Recognition of a bacterial DUF1311 domain-containing protein by a minibinder

A protein surface that mixes nonpolar and charged groups poses a double problem: a partner must bury hydrocarbon while compensating any polar group that it strips of water. The largely helical site considered here, on a bacterial DUF1311 domain-containing protein, was a surface of this kind.

The target sequence was: MLFVLPGQGVGEEKGEKHPIDVWVDKCFDQAPQEYSLTQDLAILKCLAQAYEMWDKELNKVYKKLMQQLNRTEKKLLKDSQRKWLVYRDAEFKFIDTWQDLPGFDAAFLRYTRKIEIIRSRVSQLELYLRKDTEE

The starting design, a helical minibinder of 63 residues, was: MDEQSIEILKSMGIDPEKYQQFAEVRQSLEEKGKIKKGDAQPENQFLKALENGTFDEFLKKLQ

A model of the two together, with the target as the first chain:
């Protein structure tokens, strides 16, 4: 007999991997496993594709959320999202300048930093979704 | 070669046109059994040739 309380704060934050992250893990596993230019290119291609997948996910969550909001809330979220896009573009420019170095490691860092910016916004918007209407 | 691969190669400091030429020759040699698939030696030689400015010489010798 065990009562396991759901919703430990730390445990909930470290729950199931997002399907996109699972896809990226598999993409990395399929890359060559020896250090090489071929491996580097395959890994970075996985990240470029993950970026596109997160961008699409952001649009999907934003549209889903907009369907739940009243007129006033829609105007506020639209303005918030527009300003977030301006922030995103500024941060991307900073990342590209900050790590404007050749080689795999710098490119890897630029891609992963940009992905995290989009992923963070997706997570934030997902918090606004009403659970009883997702289904 | 697609635009995504071109941008990735540029971001690593690698000339995409020269990489494409090398990759095509490498693939042909692998298909003919003249080099082993996955052998890192030709890639290391390619990178050295880029650094040394000897890509044309390298590509001729590889063929």

All structures and all effects of mutation were inferred from computational predictions, not measured. Each variant was made from the running best, initially the starting design, and all mutations were in the binder.

The I35S+G38P+T54N variant was predicted to bind far less strongly than the starting design. It could not be placed reliably on the target. Binder I35 and T54 had made no steady contact, and G38, in a loop, had only grazed target E34. Proline may have denied the loop a conformation open to glycine, or loss of the isoleucine may have loosened the fold, but the effects could not be separated.

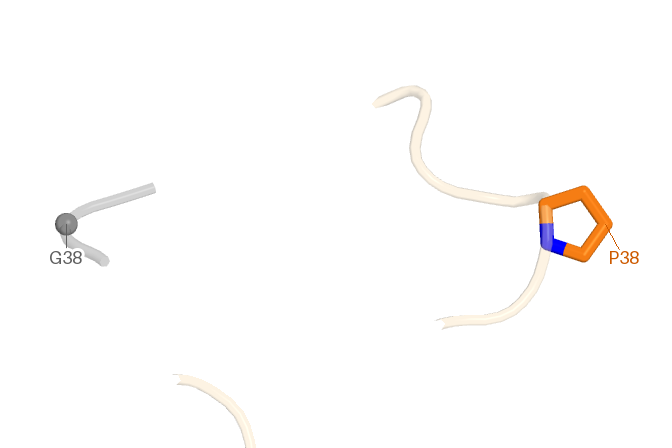
G38P is shown with the variant laid onto the earlier pose, old residue in gray and new in orange, with no target residue (blue in other close-ups) near enough to draw. Only one of the repeated predictions is pictured each time, with dashes for its possible hydrogen bonds; a bond that most other predictions lack is treated as absent in the text.

The modelled interface of Q4D was about as good as that of the starting design, which was retained. In the binder's first helix, Q4 had rested against target A48, whereas the shorter aspartate found no steady partner. That contact therefore appeared to contribute little.

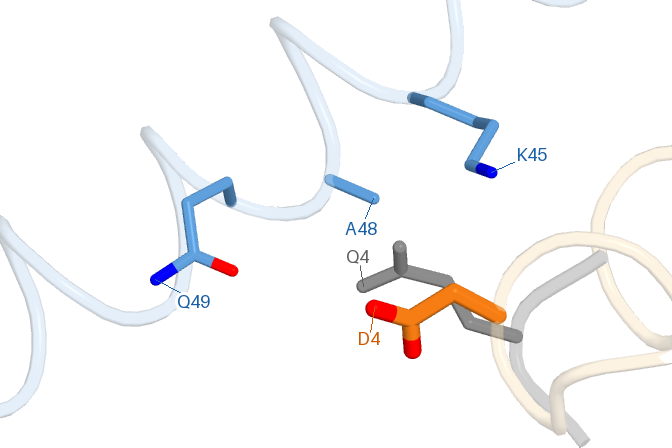
Q4D is shown with target K45, A48 and Q49.

In the R26E variant, predicted recognition of the target was far poorer. Binder R26 had reached from the second helix to form a hydrogen bond with target T38; with glutamate, no dependable binding mode emerged. Glutamate is shorter, opposite in charge and unable to donate a hydrogen bond when ionized, and any of these differences could have mattered.

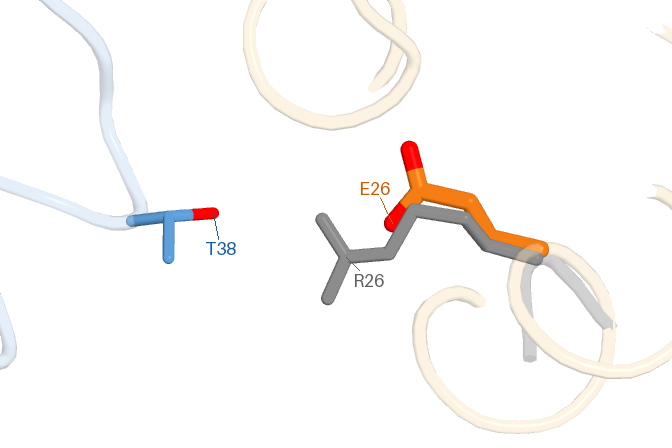
R26E is shown on the earlier pose, beside target T38.

The S11L+E43D variant was predicted to bind far more strongly and became the running best. Binder S11 had formed a backbone hydrogen bond with target R110. Leucine instead lay against target R110 and Y111, and binder I8 also gained contact with Y111. An aromatic ring and the methylene groups of arginine offer a suitable surface for leucine, so nonpolar burial was a plausible source of the gain. In the third helix, binder D43 kept the glutamate's packing and backbone hydrogen bond with target L37 but lost the bonds to T38. This variant alone could not apportion the credit.

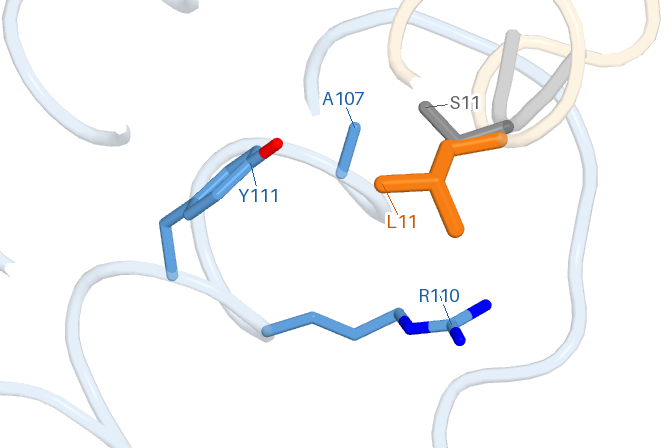
S11L is shown with target A107, R110 and Y111.

For Q45E, the computed interface was roughly equal to that of the running best, and the mutation was not kept. Neither glutamine nor glutamate at this third-helix position engaged the target steadily, which was consistent with tolerance of the added charge.

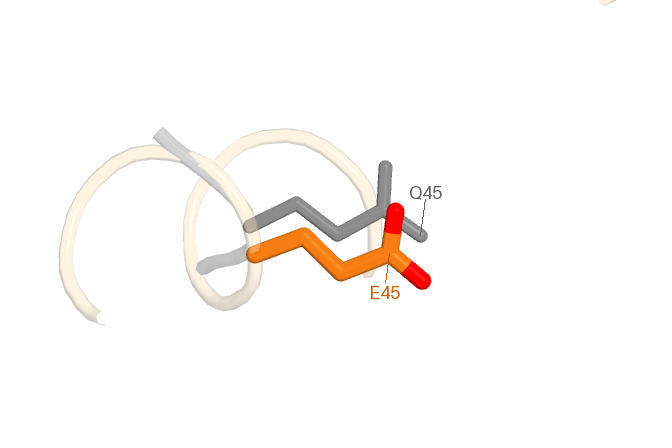
Q45E is shown with no target residue close enough to draw.

With G38R, modelled recognition was far poorer. Binder G38 had lain at the fringe of target E34, and its replacement left no credible arrangement of the complex, despite the complementary charge. Together with the earlier proline variant, this suggested that the loop needed the small size or backbone freedom of glycine.

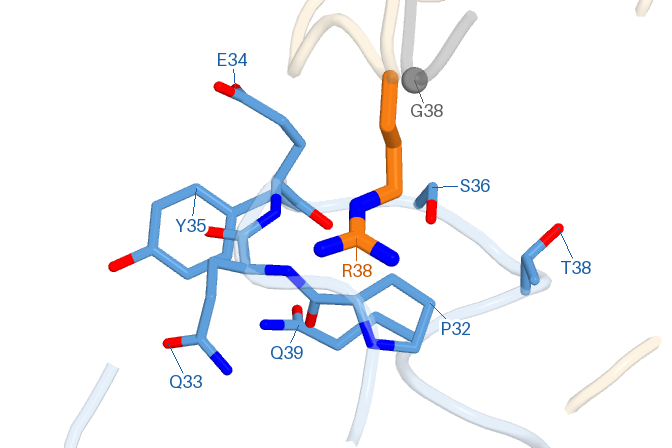
G38R is shown on the earlier pose, with target residues P32 through S36, T38 and Q39.

The L11S+Q45E variant was expected to bind far less strongly than the running best. The restored serine only brushed target A107, giving up the leucine's packing against R110 and Y111, while binder E45 again had no steady partner. The binder shifted, its I8 parted from target Y111, and its M12 lost a backbone hydrogen bond to target G103. Because Q45E alone had been neutral, the result pointed to L11 as the main source of the earlier gain.

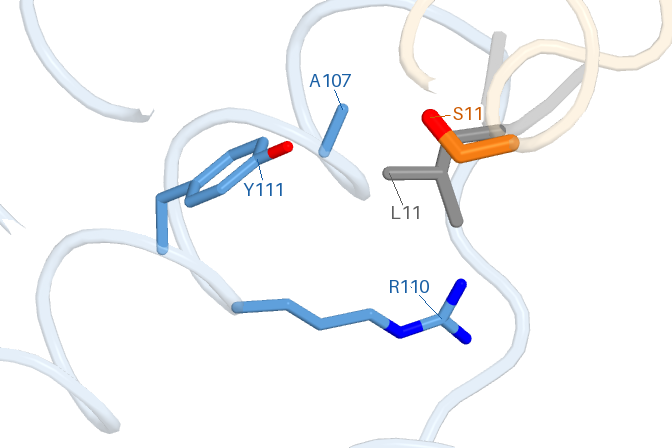
L11S is shown beside target A107, R110 and Y111.

The predicted interface of M12Y+I14V was far worse than that of the running best. Binder M12 had nestled among target D40, L44, G103 and F104, with a backbone hydrogen bond to G103, while binder I14 had lightly touched target L37. The variant had no well-defined placement. A rigid tyrosine ring may not have fitted a space that suited flexible methionine, although a contribution from I14V could not be excluded.

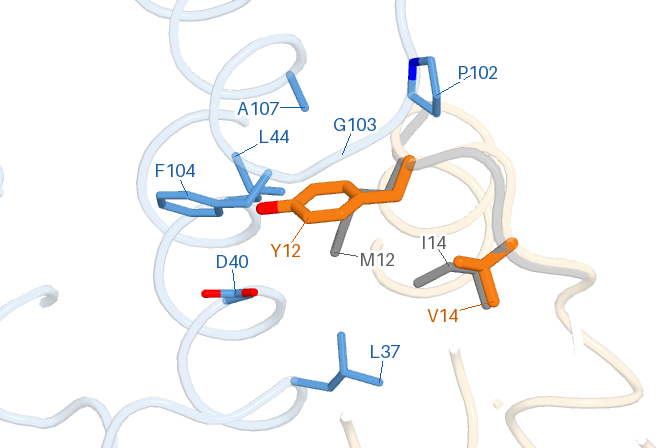
M12Y+I14V is shown on the earlier pose, with target residues including L37, D40, L44, G103 and F104.

In the D2W+M12V variant, computed recognition was poorer. Tryptophan removed the salt bridge between binder D2 and target K45 and supplied no steady contact in return. Binder V12 kept the packing and backbone bond with target G103 but no longer reached D40, L44 or F104. Binder I8 lost target L41 and Y111, whereas binder L9 gained L41. Near target E34, binder A40 made a new contact and binder D39 brought a like charge close. Valine probably underfilled the methionine's site, though the electrostatic changes may also have counted.

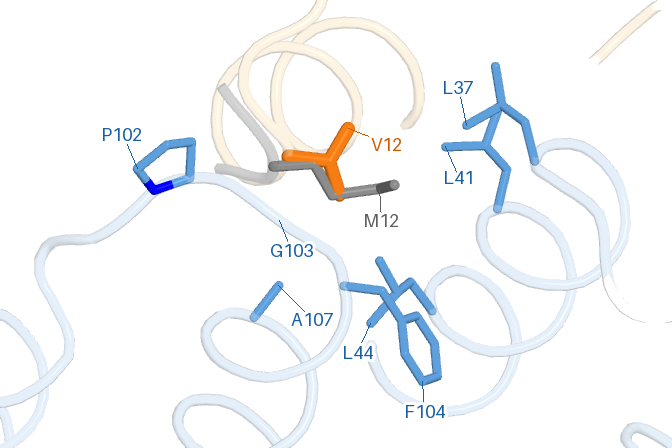
M12V is shown with target residues including L37, L41, L44, G103 and F104.

The D43S variant was predicted to bind less strongly than the running best. Binder D43 had both pressed against target L37 and formed a hydrogen bond with its backbone, whereas serine scarcely reached it. A carboxylate suits the exposed backbone amides near the start of a helix, and a short, neutral hydroxyl seemed an inadequate substitute.

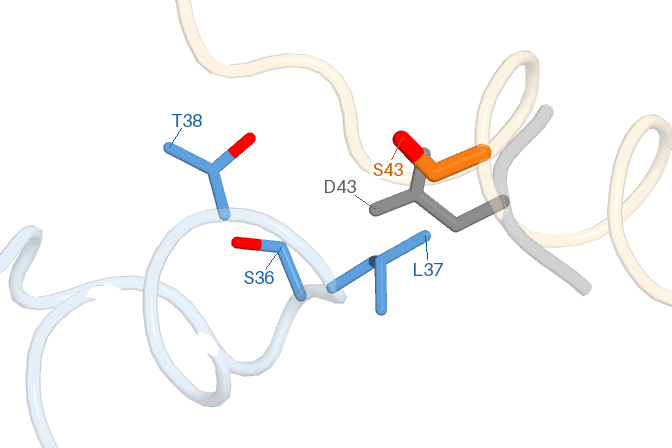
D43S is shown with target S36, L37 and T38.

For L11Q, the modelled interface was worse than that of the running best. Glutamine still lay against target Y111 and added a hydrogen bond to it, but the packing against target R110 disappeared, as did the contact between binder I8 and Y111. As with serine, a polar side chain apparently could not sustain the nonpolar cluster formed around leucine.

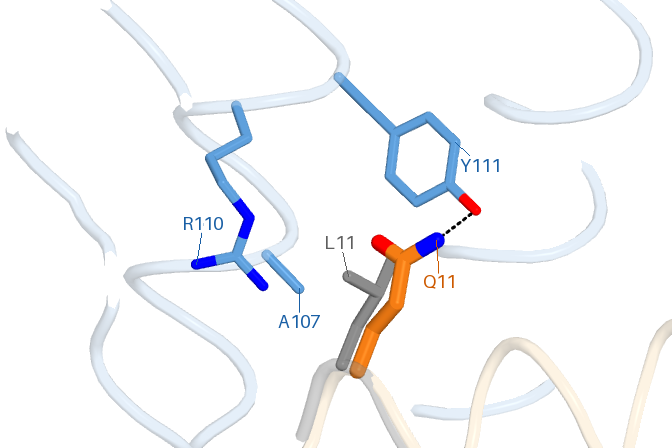
L11Q is shown with target A107, R110 and Y111.

In S5N+D43P, predicted recognition was far poorer. Binder S5 had formed a hydrogen bond with target K45, and binder D43 with the backbone of target L37; the variant gave no trustworthy complex for comparison. A proline side chain cannot accept a hydrogen bond, so a penalty at position 43 would agree with the serine result, but the share due to S5N remained unknown.

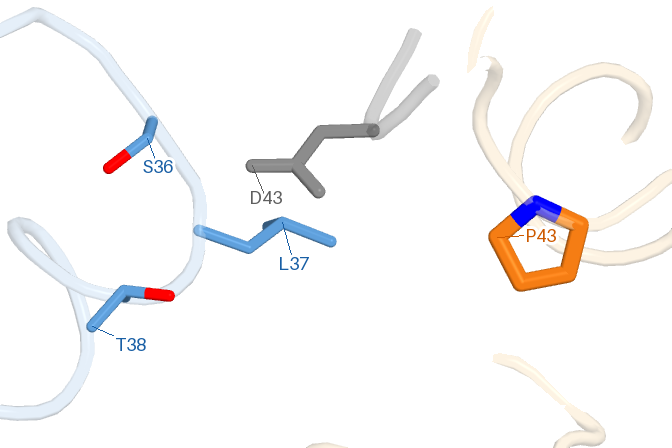
D43P is shown on the earlier pose, with target S36, L37 and T38.

The D43E+F46L variant was expected to bind less strongly than the running best. Glutamate kept its hold on target L37 and regained hydrogen bonds to T38, and binder L11 added contact with target A107. In the binder's third helix, however, L46 only skimmed target L37, against which phenylalanine had packed. The lost aromatic cover may have outweighed the additional hydrogen bonds, although neither mutation was examined alone.

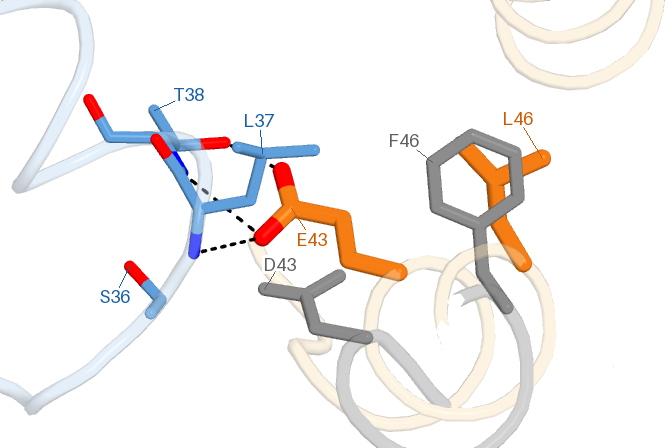
D43E+F46L is shown with target S36, L37 and T38.

The computed interface of I14V+F46L was worse than that of the running best. Binder V14 met target L37 more closely than isoleucine had. Binder L9 and M12 gained packing against target L41 and L37, respectively, and binder L11 formed a backbone hydrogen bond with target G103. Yet binder L46 again made only marginal contact with L37. Two variants sharing F46L had now declined despite gaining other contacts, which strengthened the inference that the larger ring mattered.

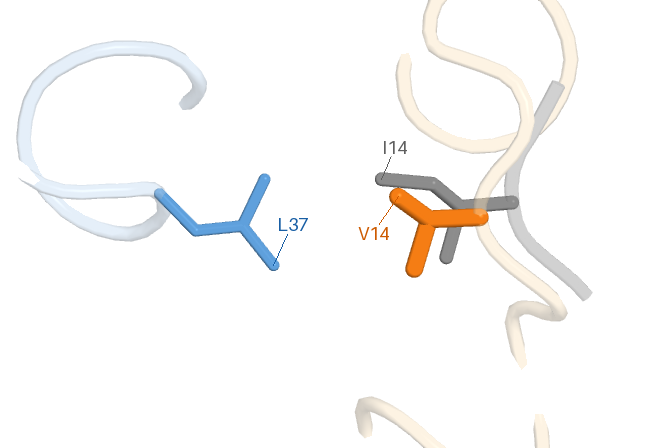
I14V is shown beside target L37.

In the S5L+G13T+Q41E variant, modelled recognition was better, and all three mutations joined the running best. Binder position 5 exchanged a hydrogen bond to target K45 for packing against target L41. Binder T13 lost the glycine's faint contact with target P102, and binder position 41 had no steady partner before or after. Binder L9, L11 and A40 gained contacts with target L41, A107 and S36, respectively, while binder I8 lost L41 and binder M12 lost its backbone bond to target G103. Better burial of target L41 was a reasonable explanation, but no single mutation could be credited.

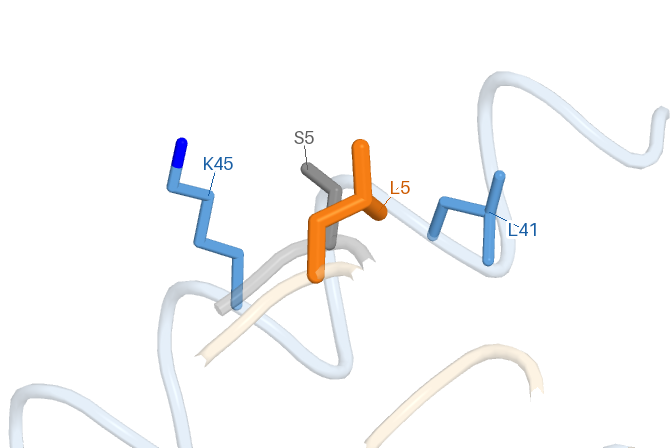
S5L is shown with target L41 and K45.

The Q4W+L5K variant was predicted to bind far less strongly than this new running best. Binder W4 leaned on target K45, whereas glutamine had touched A48, and binder K5 gave up the leucine's contact with target L41. Packing was also lost between binder I8 and target K45, and between binder D43 and target S36. Lysine may have both uncovered L41 and brought an unfavorable charge toward K45, though the bulky tryptophan could also have disturbed the helix's fit.

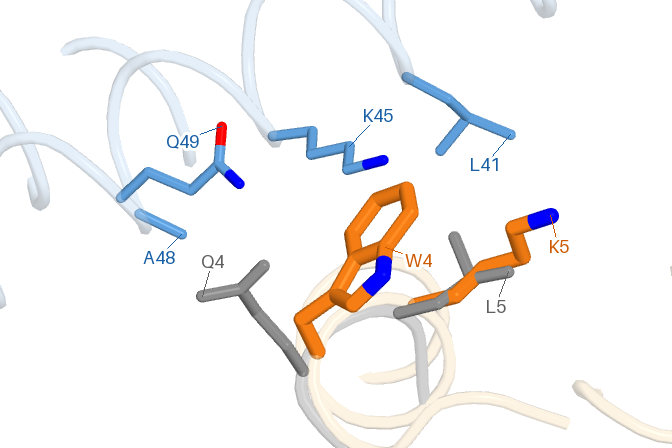
Q4W+L5K is shown with target L41, K45, A48 and Q49.

For P42L, the predicted interface was better than that of the running best, and the mutation was kept. Neither proline nor leucine at this third-helix position touched the target steadily, so direct contacts did not explain the result. Elsewhere, binder K36 gained a salt bridge with target E34, and binder A40 lost its packing against target S36. Removing the proline's constraint may have let the neighboring loop settle differently.

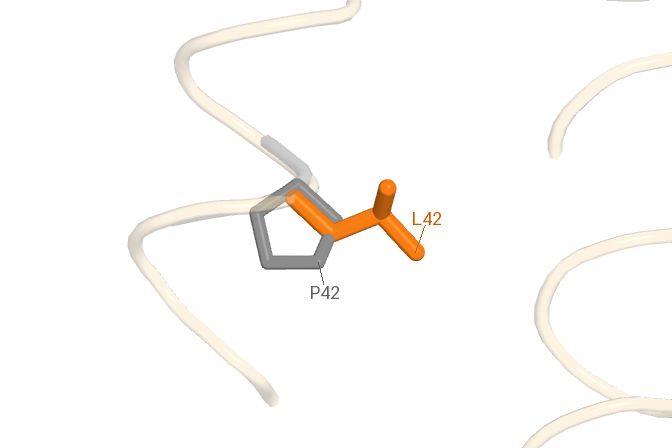
P42L is shown with no target residue near enough to draw.

The best design overall was thus S5L+S11L+G13T+Q41E+P42L+E43D. Its interface was modelled with confidence, and its predicted binding was far better than that of the starting design.

Its sequence was: MDEQLIEILKLMTIDPEKYQQFAEVRQSLEEKGKIKKGDAELDNQFLKALENGTFDEFLKKLQ

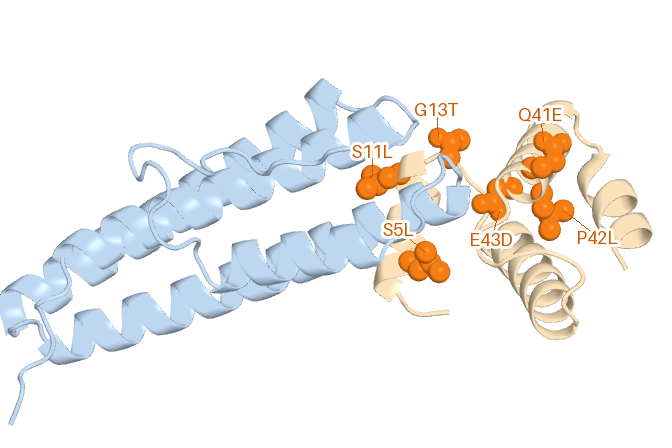
The whole final complex is shown with the target in pale blue, the binder in pale orange and the side chains that differ from the start as orange spheres.

Taken together, the predictions favored a binder with a nonpolar face on its first helix. The clearest preference was for leucine at binder position 11, against target A107, R110 and Y111, with binder I8 alongside on target L44, K45 and Y111. Variants carrying several mutations also supported a long, flexible methionine at position 12, against target L44, G103 and F104, and leucine at position 5, near target L41.

A second patch centered on target L37 and T38. There the predictions favored a carboxylate at binder position 43 to meet the target backbone, arginine at position 26 to bond with T38, and probably phenylalanine at position 46, which covered L37 together with binder I14, Y19 and L47. Glycine at binder position 38 and leucine at 42 were preferred, perhaps for conformational reasons. The changes to avoid were polar residues at position 11, charge reversal at 26, loss of the carboxylate at 43, replacement of G38 and, less certainly, a bulky ring or short branched side chain at 12 or lysine at 5. Added hydrogen bonds did not improve predicted binding when nonpolar packing was lost with them.